A broad, flat tryptophan stands on a helix of the target, with greasy and aromatic neighbors on one side and an arginine on the other. The target is a four helix bundle protein from the Bacteroidota/Chlorobiota group, and the binder is a 71-residue chain of three helices. A structure prediction model supplies both the structures and the binding outcomes here; none of them is measured.

Target sequence: MFLHFGTYTIMENEYDSFEDLWIWQEAMQICYEIYDCMKNCRDFKLRDQICDSSVSIPSNIAEGFELNTDRAFIRHLYISKGSGGELRTQLYVAIRQNYIPEIKGQQLVNRIKRLCAGIQNFITARKNNSHRKPT

Starting binder sequence: NELVERRAKELVKMSEELGLSLNDVTGFAFTFLDKAEEIMATSPPEEIDAKIEALLEEFQARIEEHARRKQ

A model of the two together, with the target as the first chain:
């Protein structure tokens, strides 16, 4: 369930660091919550995979930002969305195995869906910025 | 839930009319949705609408305060 936002571009000096981006902040909060949910899980293979996917989301946002081009940012934001899909898949497995309470697990799945929608909004804004920059 | 979606769209519209950035609009709208879903999952059905409206009022106040600080 995703919202449609208006048309946006991102001014070149609007954000000084990736830590200012809501998409990074939310990805970090989800990551912390995944580690909390999984810290006593004895299915070590799944735990390692799910935790790795949760770290990958904010890591790719940060990497794309630091590479400092629209192309690199967009490319890494897509990789972050891909890790979001991986994480949601792993969460469905964890819910099915009763490693995470169903209500909590579904809330996390929905948070990740909304995060990925937010990431897409930033991708779209960067693509609009590219289309408007050429004279 | 139609009520939650409608209220989230109103928050987006309000935020955009106040000139908030994409980052701020995204944050307010999606945080509202996250909290509204928590209300629906954990509240008695007869209390949900009132709690969603109270949440809306809280977020409207947050958005107005945020816009004021950006001035």
């Amino acid at each position: 369930m995703f919202l449609h936002f208006g048309t946006y571009t991102i001014m070149e000096n609007e954000y000084d660091s990736f830590e200012d981006l809501w998409i990074w902040q939310e990805a970090m909060q989800i990551c912390y919550e995944i580690y909390d949910c999984m810290k006593n899980c004895r299915d070590f293979k799944l735990r390692d995979q799910i935790c790795d996917s949760s770290v990958s989301i904010p890591s790719n946002i940060a990497e794309g930002f630091e590479l400092n081009t629209d192309r690199a940012f967009i490319r890494h934001l897509y990789i972050s969305k891909g890790s979001g899909g991986e994480l949601r898949t792993q969460l469905y497995v964890a819910i099915r195995q009763n490693y995470i309470p169903e209500i909590k697990g579904q809330q996390l799945v929905n948070r990740i869906k909304r995060l990925c929608a937010g990431i897409q909004n930033f991708i779209t804004a960067r693509k609009n910025n590219s289309h408007r920059k050429p004279t | 839930n139609e009520l939650v979606e409608r209220r989230a769209k109103e928050l987006v519209k309000m935020s955009e009319e106040l000139g908030l950035s994409l980052n701020d609009v995204t944050g307010f709208a999606f945080t509202f949705l996250d909290k509204a879903e928590e209300i629906m999952a954990t509240s008695p059905p007869e209390e949900i609408d009132a709690k969603i409206e109270a949440l809306l009022e809280e977020f409207q106040a947050r958005i107005e305060e945020h816009a004021r600080r950006k001035q």

That tryptophan is target W22. In the starting model, binder F30 packs on it, and also on target L3, F5, R114, A117 and G118. Binder L22 covers target F5, Y8, N121 and F122, while binder N23 hydrogen-bonds to the backbone of target D20 and W22. Further along the same binder helix, D34 and E37 form salt bridges with target R114. Each step below mutates the incumbent, the best design so far, and a mutation is carried forward only if the predicted result improves.

Q: The first step combines A8L, on binder helix 1, with L22E, at the start of binder helix 2. A8 packs on target L3, and L22 on target F5, Y8, N121 and F122. What happens?

A: The pair is predicted to diminish binding severely, and the starting design stays the incumbent. The model no longer settles on a reliable placement, so the new contacts can't be read. A likely factor is that E22 brings a charge to a spot where leucine met mostly greasy and aromatic surface, though A8L changes at the same time.

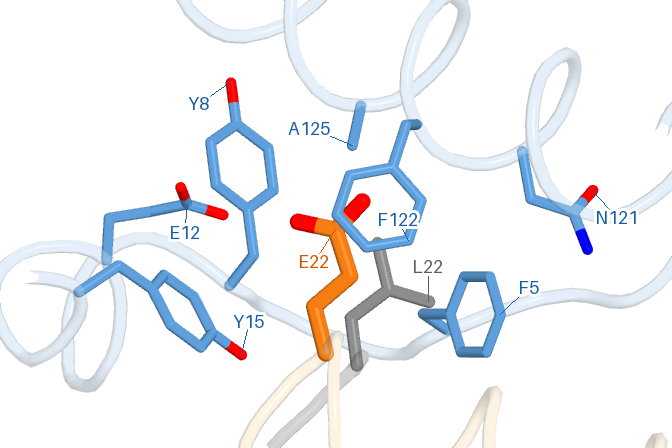
Close-up of L22E, with the old side chain in gray, the new one in orange and target residues F5, Y8, E12, Y15, N121, F122 and A125 in blue. Each close-up shows one of several predicted models, with close polar atoms joined by dashes; a bond that most other predictions lack is treated as absent in the text.

Q: V25T and D34N both fall on binder helix 2. V25 packs on target F5; D34 pairs with target R114 but also sits near the like-charged target E26. How does this step fare?

A: Predicted binding is improved, and both mutations join the incumbent. T25 keeps the packing on F5 and adds packing and a hydrogen bond to target Y8, while binder E16 loses its own hydrogen bond to Y8. N34 gives up the salt bridge but hydrogen-bonds to both E26 and R114. Losing the negative charge probably eases repulsion from E26; how much each mutation contributes is unknown.

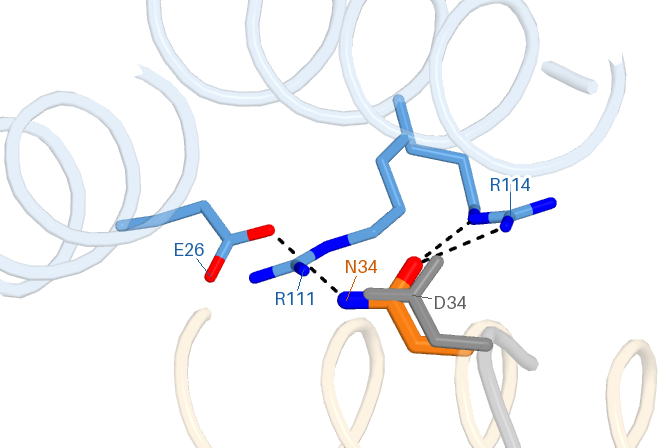
Close-up of D34N, with target residues E26, R111 and R114.

Q: S15A changes a helix 1 residue with no steady target contact, and L33E replaces a helix 2 leucine that packs on target L3 and R114. Does the charge help beside the arginine?

A: Not here: the step is predicted to be highly damaging, and the incumbent stands. E33 makes only slight contact with R114, the binder shifts, and V12 loses its packing on target F5. The leucine's contact with L3 is gone without a firm charge pairing in return, which may be part of the cost. S15A touches nothing before or after, so its share is unclear.

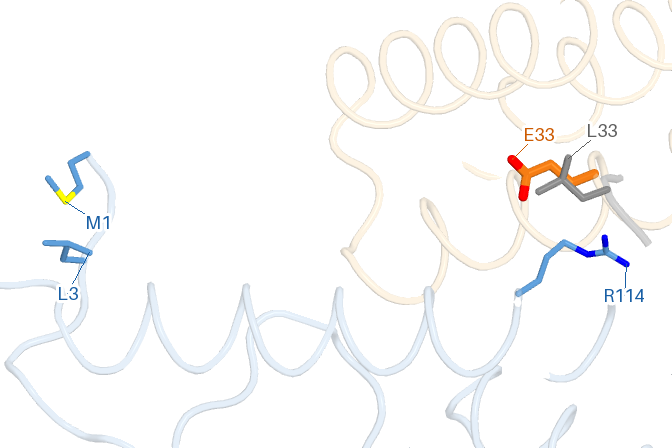
Close-up of L33E, with target residues M1, L3 and R114.

Q: A8V enlarges the small helix 1 residue against target L3, and N23I swaps a polar residue near the start of helix 2 for a greasy one. N23 packs on target Y15, L21 and F122 and bonds to the backbone of D20 and W22. What is the result?

A: This step is predicted to weaken binding greatly, so neither mutation is kept. V8 has no steady contact. I23 packs on target N121 and F122, and its own backbone bonds to W22, but the side-chain hydrogen bonds are lost and the binder shifts. Isoleucine's side chain cannot form such bonds, a plausible reason for the drop, though A8V may share the blame.

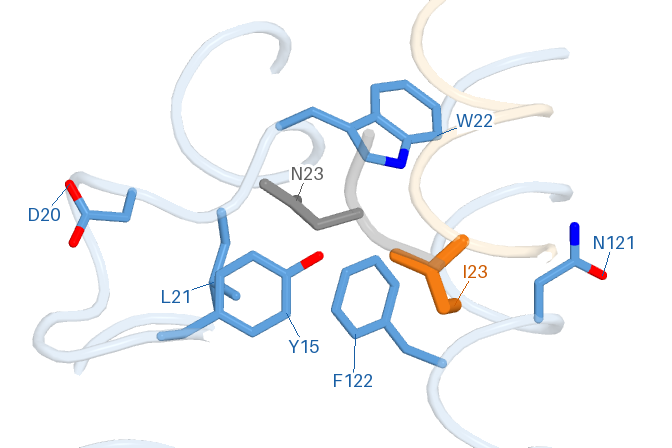
Close-up of N23I, with target residues Y15, D20, L21, W22, N121 and F122.

Q: Three mutations now arrive on helix 2: T26V, L33E and M40E. T26 packs on target F5, W22 and F122, L33 on target L3 and R114, and M40 on nothing steady. Can L33E do better in this company?

A: Yes, the trio is predicted to strengthen binding, and all three are carried forward. V26 packs on W22 and N121, and E33 now packs on R114 and forms a salt bridge with it. E40 still has no steady contact. The opposite charges at E33 and R114 offer a reasonable explanation, but the earlier failure of L33E shows that its effect depends on its surroundings or partners.

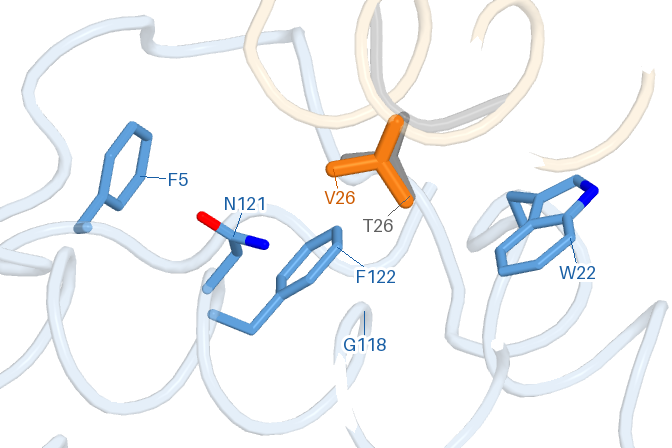
Close-up of T26V, with target residues F5, W22, G118, N121 and F122.

Q: L22A trims the leucine that packs on target N121 and F122, E37K reverses a charge that pairs with target R114, and A41I enlarges a residue lightly touching target I103 and Q107. How does the trio score?

A: It is predicted to be severely damaging, and the incumbent is unchanged. No dependable placement emerges, so the new contacts remain unknown. One likely problem is K37, which would put a positive charge where E37 had balanced R114, but the step cannot separate this from the loss of leucine's bulk or the change at 41.

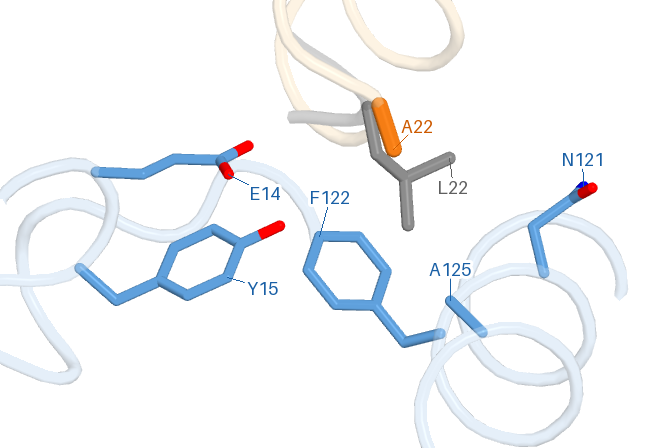
Close-up of L22A, with the variant laid onto the earlier design's pose and target residues E14, Y15, N121, F122 and A125 shown.

Q: E33L and N34D restore two starting residues within the current design. E33 has a salt bridge with target R114, and N34 hydrogen-bonds to target E26 and R114. Does going back cost anything?

A: A great deal: predicted binding is sharply reduced, and both reversions are dropped. L33 still packs on R114 but has no charge to pair with it. D34 regains a salt bridge with R114, yet again lies near E26, and that like-charge clash may contribute. The pair is tested together, so neither reversion can be blamed alone.

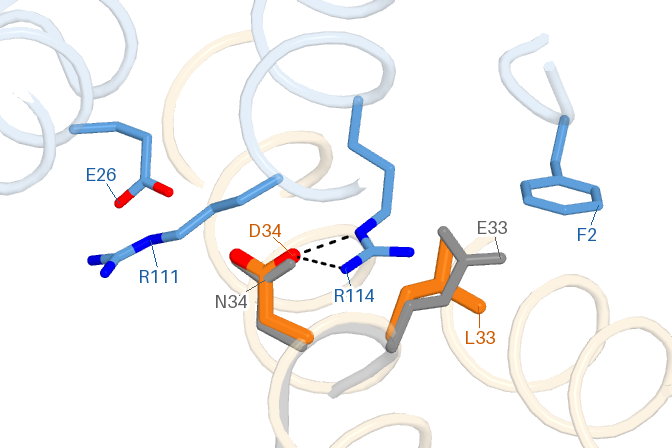
Close-up of N34D and E33L, with target residues F2, E26, R111 and R114.

Q: N23Q keeps the amide but lengthens the side chain, and E38D shortens an acid further down helix 2 that only brushes target Q107. Is the longer amide an adequate substitute?

A: This step is predicted to weaken binding strongly, and the incumbent stays. Yet Q23 keeps the packing on target Y15, L21 and F122 and the bonds to the backbone of D20 and W22, and even adds packing on W22. D38 gains a hydrogen bond to Q107. The listed contacts do not explain so large a loss.

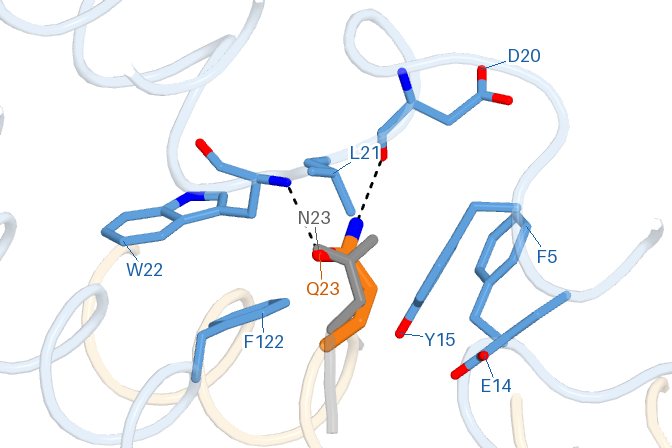
Close-up of N23Q, with target residues F5, E14, Y15, D20, L21, W22 and F122.

Q: F30E puts an acid in place of the phenylalanine that packs on target W22, R114, A117 and G118. E38D comes with it. Could the nearby arginine make the acid welcome?

A: The prediction says no: binding is expected to fall steeply, and neither mutation is kept. The model gives no trustworthy placement for the pair. Glutamate lacks the aromatic ring and brings a charge toward largely nonpolar surroundings, a likely cost despite R114. E38D is also present, so the loss is not F30E's alone to explain.

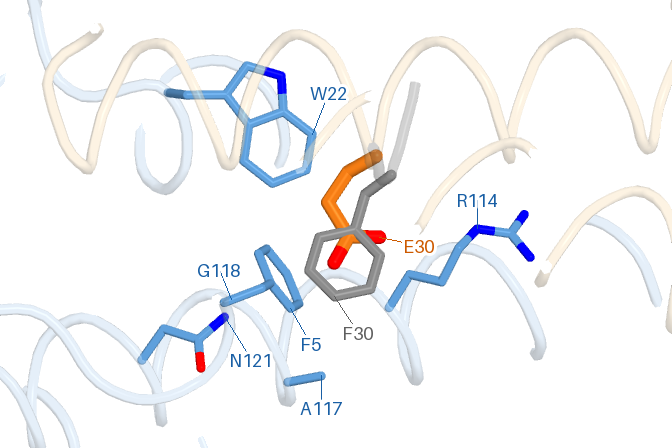
Close-up of F30E, with target residues F5, W22, R114, A117, G118 and N121.

Q: V26F offers a large ring where valine packs on target W22 and N121, and T31I removes the hydroxyl that hydrogen-bonds to W22. Does more greasy surface pay off?

A: The pair is predicted to diminish binding heavily, and the incumbent holds. The interface is not placed reliably, so neither new side chain can be followed. Phenylalanine may be too big for the space valine fills; the isoleucine, which cannot replace threonine's hydrogen bond, is an equally open suspect.

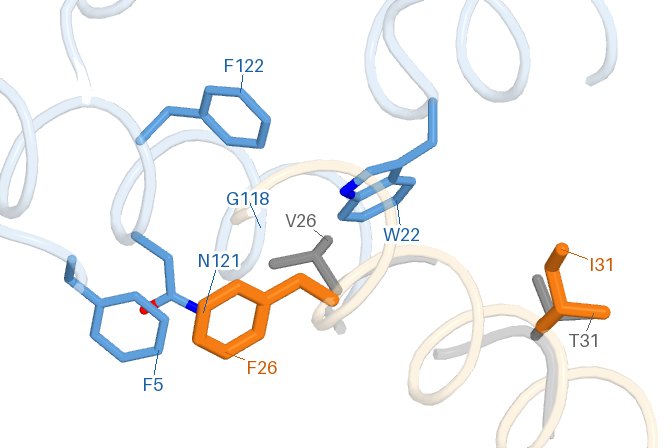
Close-up of V26F and T31I, with target residues F5, W22, G118, N121 and F122.

Q: E33L returns, this time with A41V. E33 has its salt bridge with target R114, and A41, near the end of helix 2, lightly touches target I103 and Q107. What does this pairing do?

A: Predicted binding is essentially unchanged, so the incumbent is retained. L33 trades the salt bridge for packing on target M1, L3 and R114, and V41 packs on I103. Greasy contact may roughly offset the lost charge pairing. In this setting, then, leucine at 33 is tolerated.

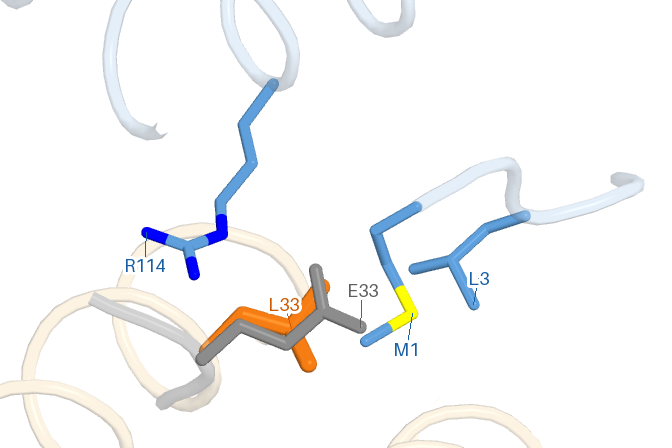
Close-up of E33L, with target residues M1, L3 and R114.

Q: N23Y brings a bulky aromatic to the site where asparagine bonds to the backbone of target D20 and W22. G27P, one turn along helix 2, replaces a glycine that lightly touches W22. Will the site accept them?

A: Together they are predicted to be severely damaging, and both are discarded. No convincing placement is found, leaving the new contacts unreadable. Proline fits poorly inside a helix, so G27P may disturb the binder itself, which leaves the effect of N23Y unresolved.

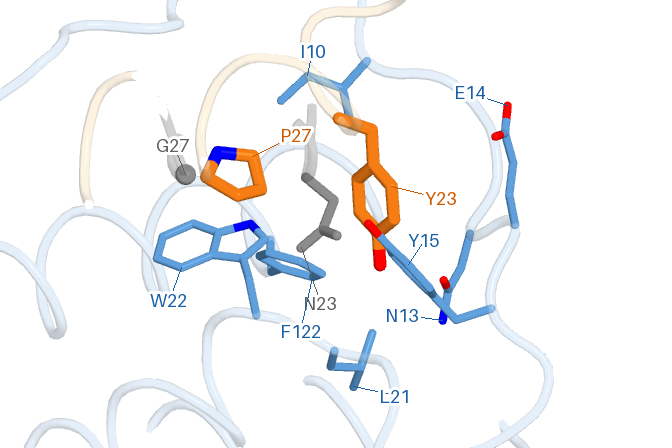
Close-up of N23Y and G27P, with target residues I10, N13, E14, Y15, L21, W22 and F122.

Q: N23Q is tried again, now beside S21T in the loop before helix 2. S21 hydrogen-bonds to target E14. Does a different partner rescue the glutamine?

A: It does not; predicted binding is greatly reduced and the incumbent remains. T21 bonds to target Y15 instead of E14, and binder L22 loses its packing on F122. Q23 again keeps asparagine's contacts and adds W22. The contacts at 23 still give no clear reason, but glutamine has now failed beside two different partners.

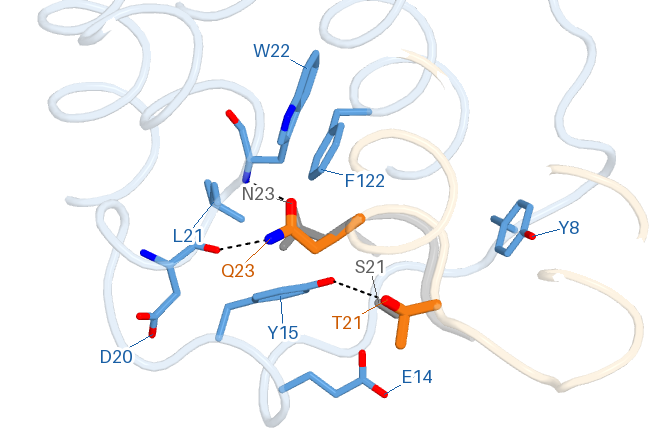
Close-up of N23Q and S21T, with target residues Y8, E14, Y15, D20, L21, W22 and F122.

Q: F30Q replaces the central phenylalanine with a polar, uncharged side chain, and A41E adds an acid near target Q107. Is losing the ring acceptable if no charge takes its place?

A: The step is predicted to weaken binding by a wide margin, and is not adopted. Q30 still packs on target W22 and R114 and bonds to the backbone of R114, but it loses A117 and G118. E41 packs on and bonds to Q107, while E33 loses its salt bridge. The missing aromatic, nonpolar surface at 30 is a plausible cause, though A41E is not ruled out.

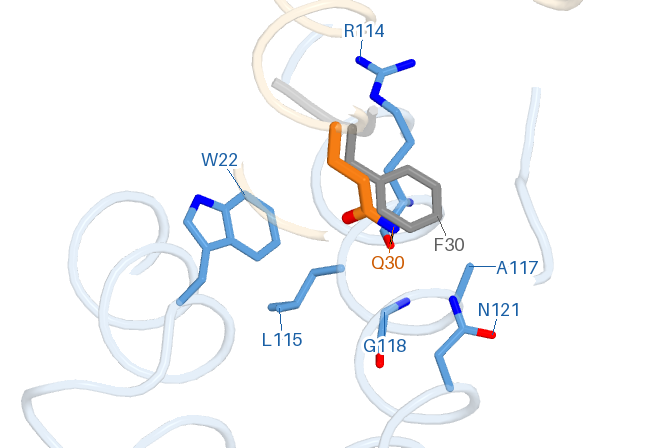
Close-up of F30Q, with target residues W22, R114, L115, A117, G118 and N121.

Q: F30Y keeps the ring and adds a hydroxyl. Its partner is L22E, on the leucine that packs on target N121 and F122. Is a ring enough?

A: Not in this pair, which is predicted to be highly damaging; the incumbent stays. Y30 packs on W22 and R114 but no longer on A117 or G118, and E22 only grazes its neighbors. A charge in place of leucine's greasy bulk probably hurts, so the tyrosine's own effect stays uncertain.

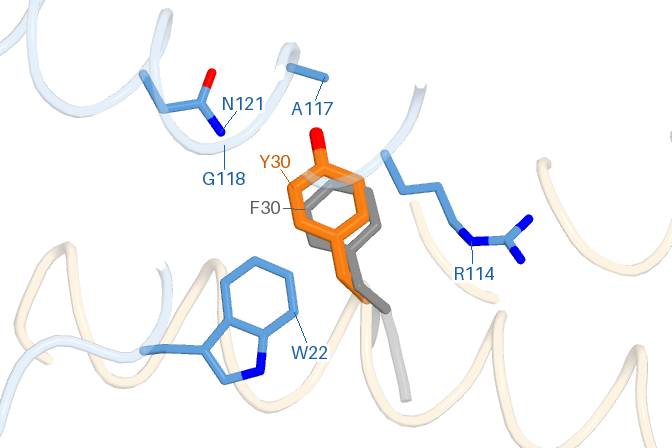
Close-up of F30Y, with target residues W22, R114, A117, G118 and N121.

Q: L22A is tested once more, with E33L. The first removes most of a side chain packed on target N121 and F122; the second gives up the salt bridge with R114. What follows?

A: Binding is predicted to drop severely, and neither mutation is carried forward. A22 packs on target Y8 but no longer on N121 or F122, while L33 packs on M1 and R114. Alanine is probably too small to cover the leucine's surface. E33L was tolerated beside A41V, which points toward L22A without proving it.

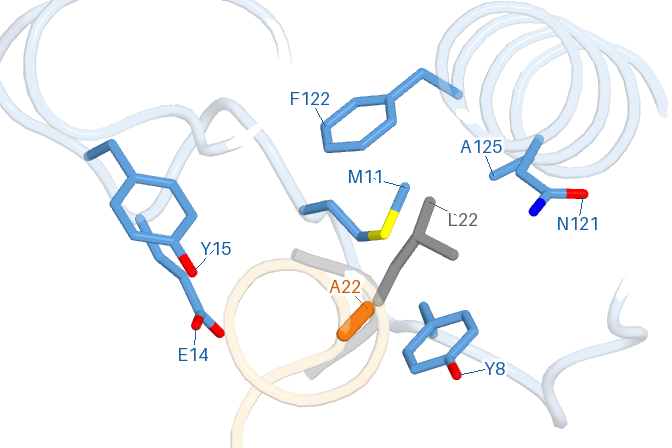
Close-up of L22A, with target residues Y8, M11, E14, Y15, N121, F122 and A125.

Q: A41V reappears with L56Y, on binder helix 3. A41 only brushes target I103 and Q107, and L56 has no steady target contact. Does the new pairing matter?

A: The step is predicted to be advantageous, and both mutations enter the incumbent. V41 packs on I103, a sensible match of greasy side chains. Y56 still has no steady contact, so any contribution from it is unexplained. Elsewhere E38 gains a hydrogen bond to Q107 and F30 packs on F5, though E33 loses its salt bridge and keeps only packing on R114.

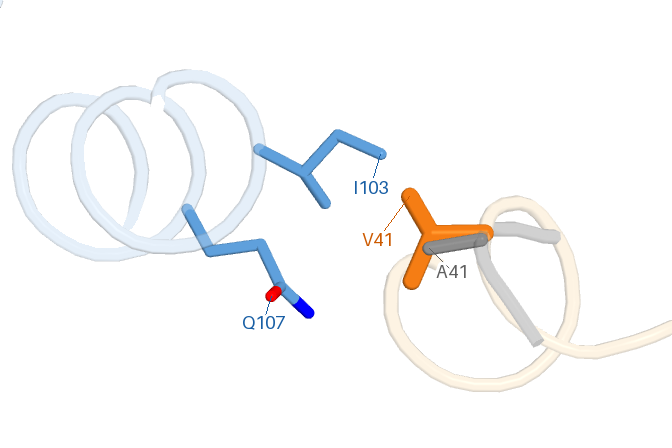
Close-up of A41V, with target residues I103 and Q107.

Q: Which design finishes as the overall best, and how does it compare with the start?

A: It is the incumbent left by the A41V and L56Y step, and its predicted binding is far better than the starting design's. It carries V25T, T26V, D34N, L33E, M40E, A41V and L56Y.

Final binder sequence: NELVERRAKELVKMSEELGLSLNDTVGFAFTFENKAEEIEVTSPPEEIDAKIEALYEEFQARIEEHARRKQ

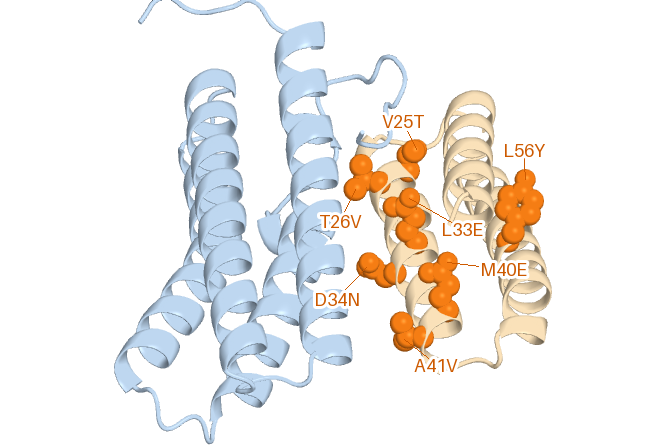
The whole final complex, with the target in pale blue, the binder in pale orange and the side chains that differ from the start as orange spheres.

Q: What does this target want from a binder?

A: The predictions favor a greasy core on binder helix 2, edged by well-placed polar groups. At 22, keep leucine against target F5, Y8, N121 and F122: every step with alanine or glutamate there fails. At 30, keep phenylalanine against W22, A117 and G118; glutamate, glutamine and tyrosine all appear in losing steps, always with a partner. At 26, compact valine belongs to a winning set, while phenylalanine appears in a losing pair.

At 23, asparagine is the safest choice, because its side chain bonds to the backbone of D20 and W22. Glutamine fails twice even though it keeps those bonds, so contacts alone are not a sufficient guide. At 25, threonine can reach Y8, and at 34, asparagine can bond to both E26 and R114 without adding a negative charge beside E26.

Near R114, an acid at 37 is favored, while 33 is more flexible: glutamate or leucine can serve, depending on the other mutations. At 41, valine suits I103. Avoid charges in the greasy core, be wary of enlarging A8, and keep proline out of helix 2. Since most mutations are tested in company, these are leanings to test one at a time, not settled rules.